Substitutions in a nanobody designed against a carboxypeptidase-like regulatory domain-containing protein

The site on this target, a carboxypeptidase-like regulatory domain-containing protein from Bacteroidota, posed a problem of mixed chemistry. Leucine, isoleucine and tyrosine side chains lay among serines, charged residues and exposed loop backbone, so a binder had to cover nonpolar surface while leaving the neighbouring polar groups with partners or access to water. The structures and binding outcomes described here were all computed, and none was measured.

Target sequence: MKTTLFIIAATFLSISVYAEDNKTDKNVKTDATEFVDNVKSVNFSGIITDKKSHESLAGAAIFIDGTKYYSDLEGNFNISNIKPGKHTVKVELISYQPIEIEIEVQANQKISIDLVQS

Starting nanobody (VHH): QLQLVESGGGLVQPGGSLRLSCEASGFTLSIYATYWYRQAPGKQRELVAFIYPSGDTDYADSVKGRFTISRDNAKNTVYLQMNSLRPEDTAIYYCVTRVREGDRLKIYWGKGTPVTVSS

Folding the sequences together gives this model.
């Protein structure tokens, strides 16, 4: 079964990251009226980890929208130019069980994807 | 004292071959995964190939079929055989390993060995 409600995992991630209203300097709500609803593409970022040890996993292949990417030496990935909305993401690494999950991609989102050793 | 030293880079014509070596000292290389990364001028570092302690290997799509990573445990050395070289393979090539020291995961880079593919 694929992860059907990734929303839960994404929502408890970086709540402060989603607070785009820099609520901090509340001049006037009107002054902070920069809402751009025409976001065509966003970054999709996160980290690949070993579920048991919690260590980051370098060199993991991440497949999204027909394109393959790799996690870096800290286990991070940052994939630009992704359309917001639902995407199927597959992650593979030698000696690990592959995982395929459905993710709701949104702006300013960072997720964690855990892999289990084979 | 952990150290990685790359060698074997140089100038080569398109279609040519080079073999890079990464010799480790201060630790047994085969108990950690070893990575080859490269960085072209003005670009981000990118993964090229890696080999696990098990001997399992994988490659970036851009080099698959042309590059081969291997390891000689007796010499504590990892190799990158680069065939059918192209101008876009021009970069500084780095050997990298990740070692757990106490509570920290520490990343060790070699000095890099430059590769230039040019007519």
């Amino acid at each position: 079964m694929k992860t059907t409600l990734f929303i839960i995992a994404a929502t408890f991630l970086s709540i402060s990251v989603y607070a785009e209203d820099n609520k901090t300097d509340k001049n006037v709500k009107t002054d902070a009226t920069e809402f751009v609803d025409n976001v065509k593409s966003v970054n999709f970022s996160g980290i690949i980890t070993d579920k048991k040890s919690h260590e980051s996993l370098a060199g993991a292949a991440i497949f999204i929208d027909g394109t393959k990417y790799y996690s870096d030496l800290e286990g991070n990935f940052n994939i630009s130019n992704i359309k917001p909305g639902k995407h199927t993401v597959k992650v593979e690494l030698i000696s690990y069980q592959p995982i395929e999950i459905e993710i709701e991609v949104q702006a300013n989102q960072k997720i964690s994807i855990d892999l289990v050793q084979s | 004292q952990l150290q990685l030293v790359e060698s074997g880079g140089g100038l080569v014509q398109p279609g040519g071959s080079l073999r890079l070596s990464c010799e480790a000292s201060g630790f047994t290389l085969s108990i950690y995964a070893t990575y080859w990364y490269r960085q072209a001028p003005g670009k981000q570092r990118e993964l090229v190939a890696f080999i696990y302690p098990s001997g399992d290997t994988d490659y970036a799509d851009s080099v698959k079929g042309r590059f081969t990573i291997s390891r000689d445990n007796a010499k504590n050395t990892v190799y990158l055989q680069m065939n059918s070289l192209r101008p876009e393979d021009t970069a500084i090539y780095y050997c990298v390993t990740r070692v757990r020291e106490g509570d920290r995961l520490k990343i060790y880079w070699g000095k890099g060995t430059p590769v230039t593919v040019s007519s």

Residues were numbered sequentially along each chain, without an antibody numbering scheme. In the starting model, binder Y35, Y37, V96, R98, I107 and W109 surrounded target L73, while binder F50, Y52, D56 and D58, all in CDR2, gathered around target I94. In the framework, binder L47 rested on target Y70 and binder D61 formed a salt bridge with target K68. Each mutant was made from, and compared with, the best design so far, termed the parent sequence.

For the Y52P/L105P mutant, predicted affinity fell relative to the parent sequence. Binder Y52 had lain against target L93, I94 and S95, whereas L105 in CDR3 had only grazed target E55 and S56. Proline restricts the backbone and could have distorted either loop, but the mutant could not be placed reliably on the target, and the two effects were not separated.

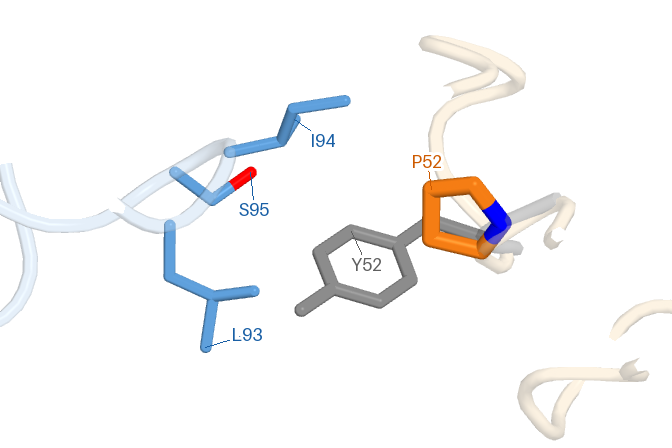
Y52P is overlaid on the parent pose near target L93, I94 and S95, with the old side chain gray, the new one orange and target residues blue. Throughout, dashed lines are the polar contacts of just the one model drawn; only those that persist from model to model count as bonds in the text.

Against the parent sequence, D56E/R98K was predicted to make a poorer binder. Binder D56 had contacted target I94, and R98 in CDR3 had hydrogen-bonded to the backbone of target S56 while lying against A58 and L73. Both substitutions preserved charge, which suggested that side-chain length or shape mattered at one or both positions, although no dependable complex emerged to show how.

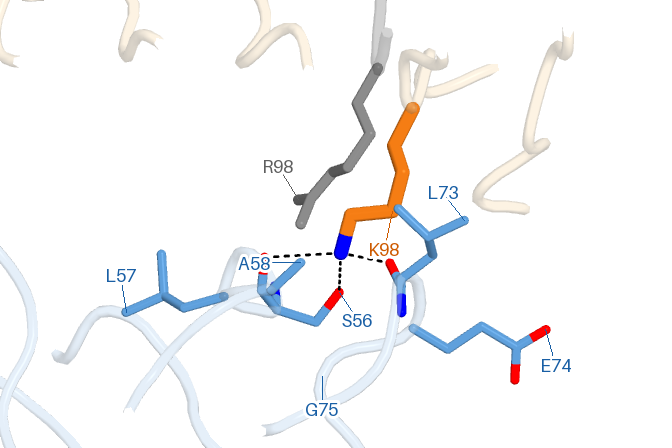
R98K is shown with target S56, L57, A58, L73, E74 and G75.

Binding was evaluated for I107K, which weakened it in the prediction. In CDR3, binder I107 had touched target L73 and E74. Lysine might in principle have paired with the glutamate, but the mutant had no well-defined binding mode. A plausible cost was the placement of a charge beside the nonpolar cluster around target L73.

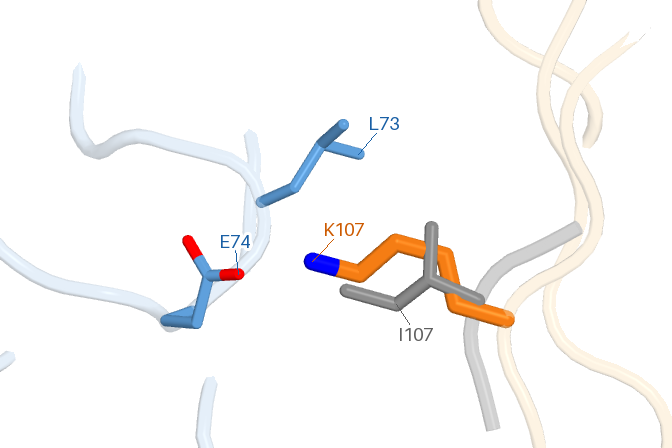
I107K is overlaid on the parent pose beside target L73 and E74.

With R100A/I107Y included, the binder was expected to underperform the parent sequence. Alanine could not supply the salt bridge that R100 in CDR3 had made with target E55, and tyrosine put a larger ring where isoleucine had met target L73 and E74. Either change could have been responsible, and the new contacts remained uncertain.

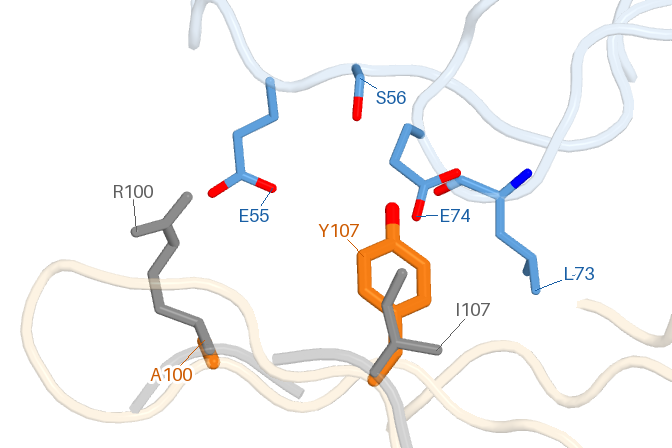
I107Y and R100A are overlaid on the parent pose with target E55, S56, L73 and E74.

For T57P/I107V, the computed verdict was a loss. Binder T57 in CDR2 had made only glancing contact with target I94, but proline there could have disturbed its neighbours. Valine shortened the side chain facing target L73 and E74 by one carbon. Without a trustworthy model of the complex, neither explanation could be preferred.

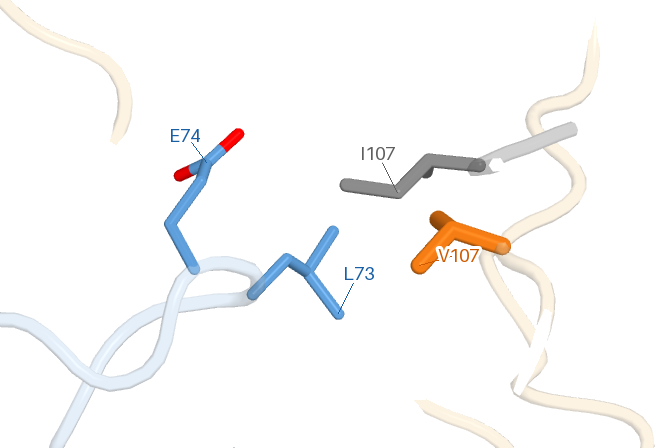
I107V is shown beside target L73 and E74.

The modelled affinity of Y52L/D56I came out behind that of the parent sequence. Both CDR2 positions had contacted target I94, with the tyrosine also reaching L93 and S95. Two aliphatic side chains might have seemed suited to this largely nonpolar patch, yet they yielded no convincing arrangement on it, so hydrophobic character alone appeared insufficient.

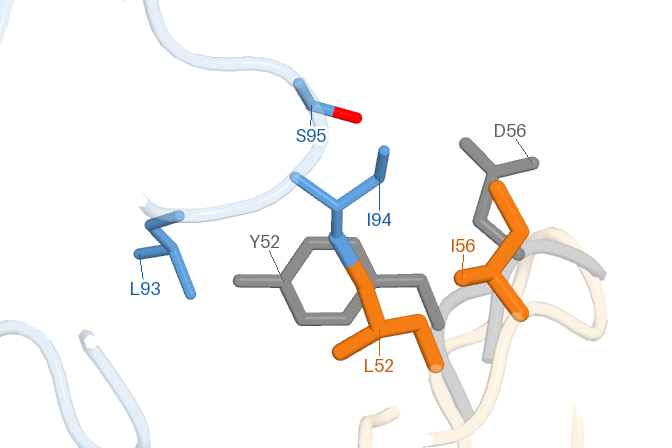
Y52L and D56I are shown with target L93, I94 and S95.

For Y52K, predicted affinity dropped below that of the parent sequence. A flexible, charged side chain replaced the ring that had covered target L93, I94 and S95. The position of the mutant on the target was unresolved, but the result was consistent with a penalty for bringing an ammonium group against leucine and isoleucine.

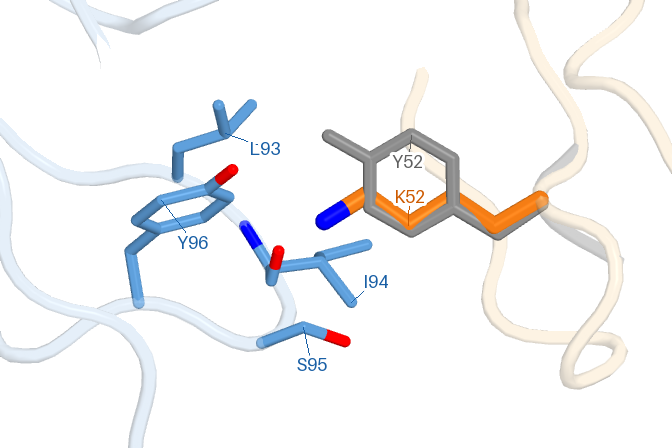
Y52K is overlaid on the parent pose near target L93, I94, S95 and Y96.

Compared with the parent sequence, D58L was predicted to leave the nanobody a weaker binder. Binder D58 had rested against target I94, an apparently reasonable partner for leucine. No reliable contacts were available to explain the decline, though it raised the possibility that this position needed some polar character.

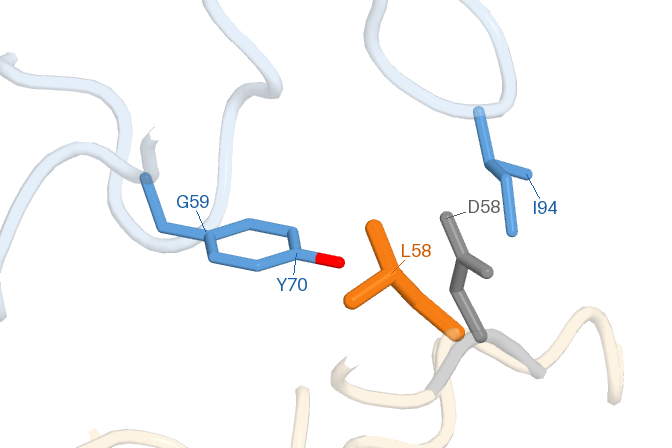
D58L is overlaid on the parent pose with target G59, Y70 and I94.

On evaluation, D56Y hurt predicted binding. The substitution exchanged a small carboxylate beside target I94 for a large aromatic group, and the resulting complex was poorly determined. Added bulk or the loss of a well-placed hydrogen-bond acceptor could have accounted for the result.

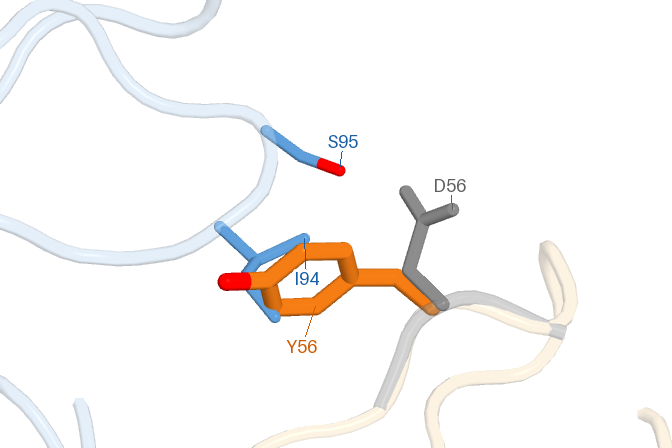
D56Y is overlaid on the parent pose beside target I94 and S95.

A binder carrying R98E was expected to fall short of the parent sequence. Glutamate could not donate the hydrogen bond that arginine had made to the backbone of target S56, and it offered less chain to lay against A58 and L73. It also brought negative charge toward a region containing target E55 and E74. These remained inferences, since the mutant lacked a credible bound structure.

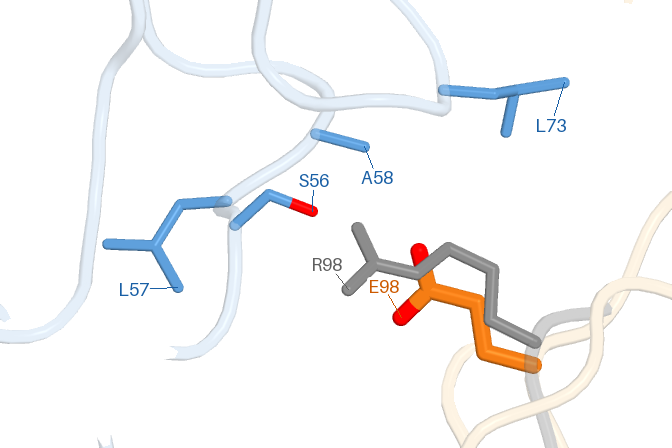
R98E is overlaid on the parent pose with target S56, L57, A58 and L73.

Assessment of D56L/V96F returned a predicted loss. Leucine removed the carboxylate next to target I94, while phenylalanine enlarged a CDR3 residue that had helped enclose target L73. The ring may have crowded that enclosure, but the bound geometry was uncertain and the change at binder position 56 could equally have been at fault.

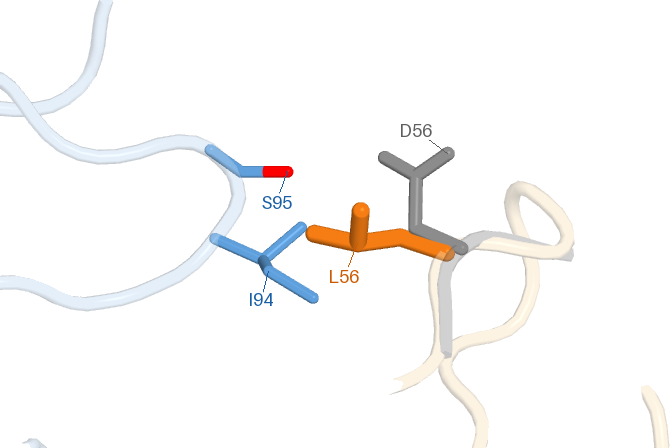
D56L is overlaid on the parent pose near target I94 and S95.

In computed affinity, D58I/L105K trailed the parent sequence, which was still the starting design. Binder D58 had contacted target I94, and L105 had lightly brushed target E55 and S56. The replacements could not be located with confidence. The outcome resembled that of D58L, although a contribution from the lysine was not excluded.

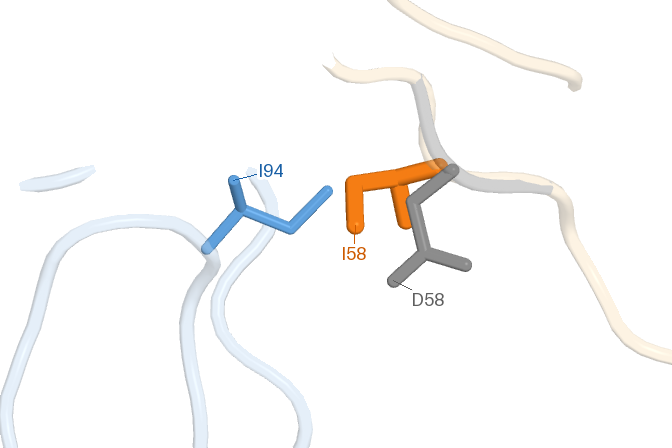
D58I is overlaid on the parent pose beside target I94.

For D58H/R100Y, predicted affinity rose far above that of the parent sequence. Where binder D58 had touched target I94, H58 lay against target Y70 and hydrogen-bonded to it. Binder Y100 gave up the salt bridge to target E55 but stayed in contact with that residue, and it formed hydrogen bonds to both the backbone and side chain of target S56. Elsewhere, binder L105 gained contact with target E74, and a close approach between the like charges of binder K64 and target K68 disappeared. Each new ring combined a flat packing surface with a polar group, which plausibly suited this mixed site, although the pair did not reveal their separate contributions. This mutant became the parent sequence.

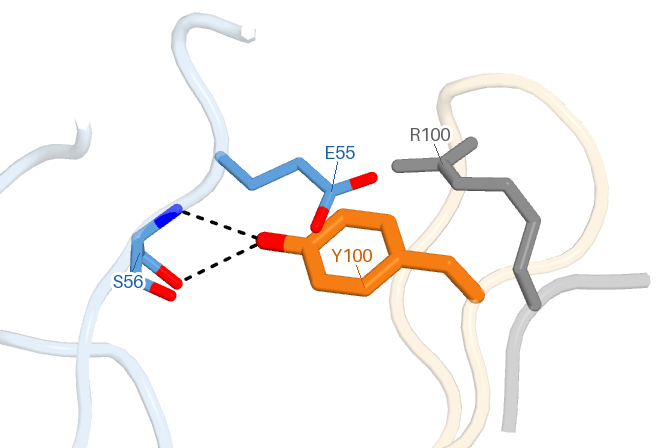
R100Y is shown with target E55 and S56.

Against the new parent sequence, D103G was predicted to give a better binder. Neither aspartate nor glycine at this CDR3 position made persistent contact with the target, so the contacts did not explain the gain. Glycine may have eased a turn in the loop, or the removal of negative charge may have helped near an acidic surface. The substitution was carried forward.

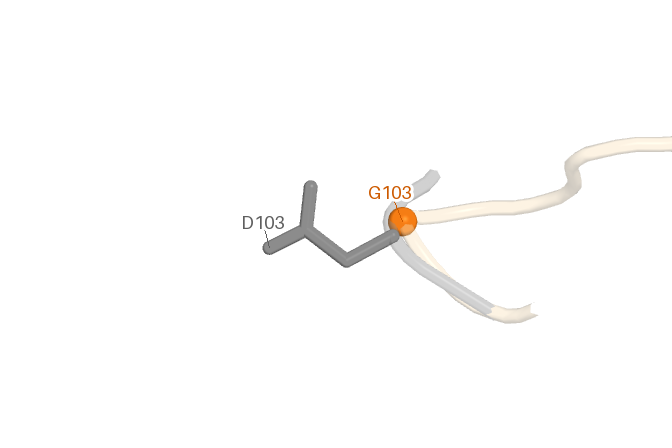
D103G is shown with no target residue close enough to be drawn.

Binding was next evaluated for Y52L/Y100N, which impaired it severely in the prediction. Binder Y52 had packed against target I94 and S95, which L52 scarcely reached. N100 hydrogen-bonded to target E55 but lacked the tyrosine's packing there and its bonds to target S56. The nanobody also shifted on the target, and binder H58 lost a contact with target I94 that was present in the parent. Both smaller side chains may have contributed, and neither was retained.

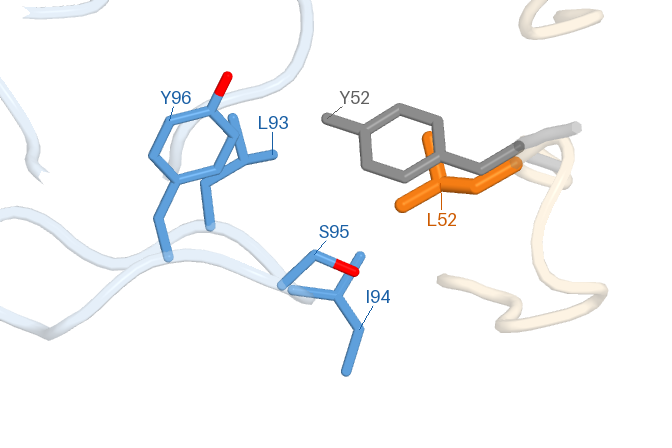
Y52L is shown with target L93, I94, S95 and Y96.

With I31T/T34V present, the nanobody was expected to outbind the parent sequence. Neither CDR1 position engaged the target consistently before or after the change, leaving the gain unexplained by contacts. An indirect effect was possible, since position 34 adjoined binder Y35, which met target A58 and L73. The substitutions were not tested apart, and both entered the parent sequence.

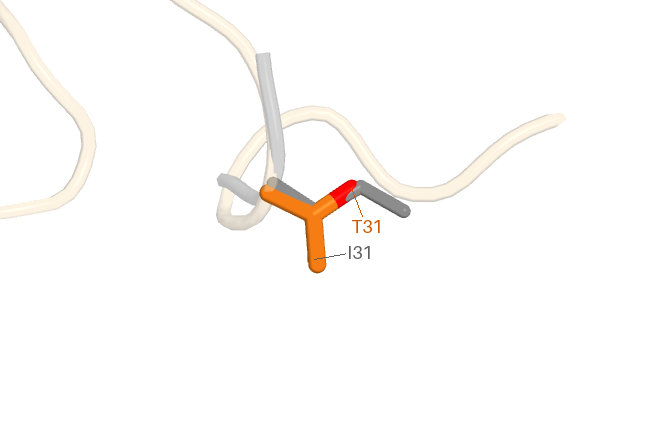
I31T is shown with no target residue near enough to appear.

For the reversion Y100R, the computed verdict was a large loss. Arginine restored the salt bridge to target E55 and still lay against it, but the hydrogen bonds from this position to target S56 vanished, as did the contact between binder L105 and target E74. This single substitution isolated the value of Y100 in this background. It suggested that engaging the serine and its backbone was worth more than an ion pair, which water can screen at a protein surface. Tyrosine was kept.

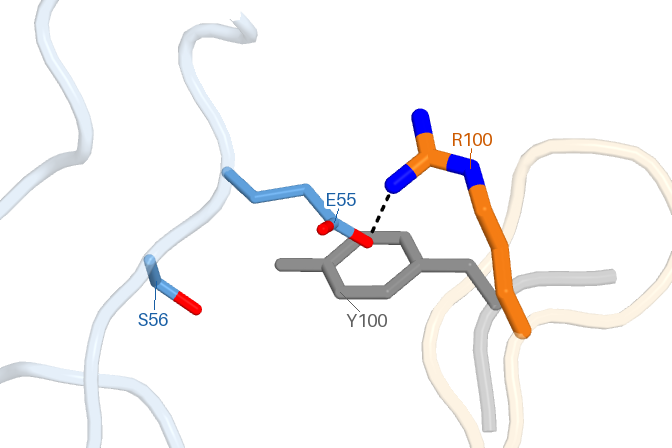
Y100R is shown beside target E55 and S56.

The predicted affinity of Y52I came out about even with that of the parent sequence. Isoleucine maintained contact with target I94 but not S95. The parent's hydrogen bond from binder D56 to target S95 was also lost, along with the contact between binder H58 and target I94. Nonpolar contact with I94 thus appeared to be the main requirement at binder position 52, with the aromatic ring dispensable in this background. The parent sequence was left unchanged.

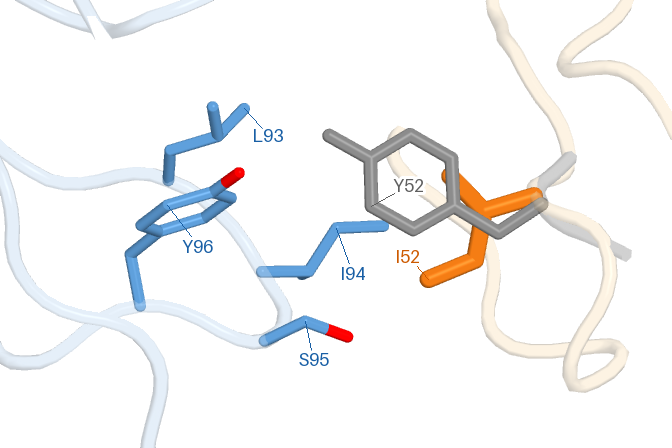
Y52I is shown with target L93, I94, S95 and Y96.

For R98K/Y100R, predicted affinity fell far below that of the parent sequence. Binder R98 had hydrogen-bonded to the backbones of target S56 and L73 and to the S56 side chain, while lying against A58 and L73. Binder Y100 had engaged target E55 and S56. Both partners of the serine were therefore replaced, and no reliable complex was obtained. Y100R alone had been very costly but had left a defined pose, so the result hinted that lysine could not reproduce the network made by arginine's branched guanidinium group.

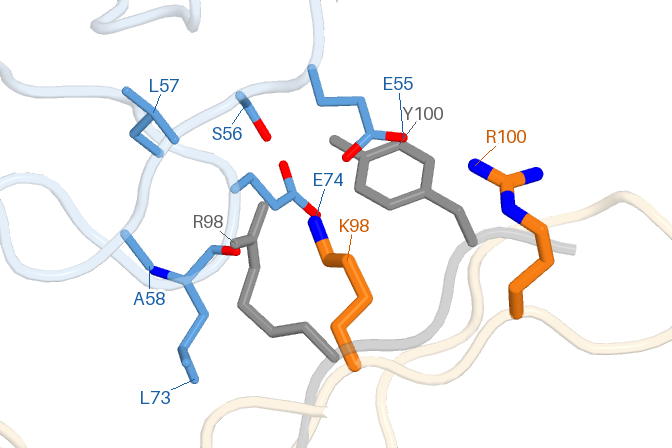
R98K and Y100R are overlaid on the parent pose with target E55, S56, L57, A58, L73 and E74.

The best design overall carried I31T/T34V/D58H/R100Y/D103G. It was predicted to bind far better than the starting nanobody, and its interface was modelled with confidence.

Final sequence: QLQLVESGGGLVQPGGSLRLSCEASGFTLSTYAVYWYRQAPGKQRELVAFIYPSGDTHYADSVKGRFTISRDNAKNTVYLQMNSLRPEDTAIYYCVTRVYEGGRLKIYWGKGTPVTVSS

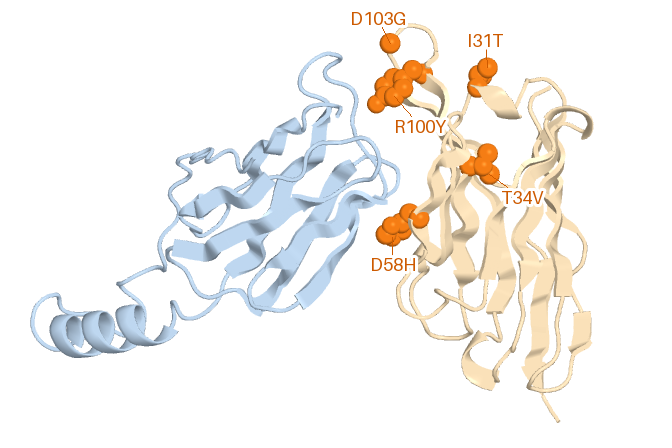
The whole final complex is shown with the target pale blue, the binder pale orange and the side chains that differ from the start as orange spheres.

Taken together, the predictions favored a binder that covered the target's nonpolar residues and hydrogen-bonded to the polar groups beside them. Target L73 was enclosed by the aromatic and aliphatic side chains of binder Y35, Y37, V96, I107 and W109. Target I94 was covered by binder F50 and a hydrophobic residue at position 52, where tyrosine and isoleucine served about equally. Arginine at binder position 98 and tyrosine at 100 were favored for engaging target S56, with the tyrosine clearly preferred to a salt-bridging arginine. Binder H58 supplied a polar ring against target Y70, although its benefit was never isolated, while binder D56 and D61 paired with target S95 and K68, respectively. G103 and the T31/V34 pair helped without steady target contact.

The predictions disfavored lysine at binder positions 52 and 107, glutamate at 98, tyrosine at 56, leucine at 58 and a return to arginine at 100. Prolines in CDR2 and CDR3, lysine at 98, phenylalanine at 96 and the other replacements of D56 and I107 occurred only in double mutants predicted to bind less well, so the grounds for avoiding each were weaker.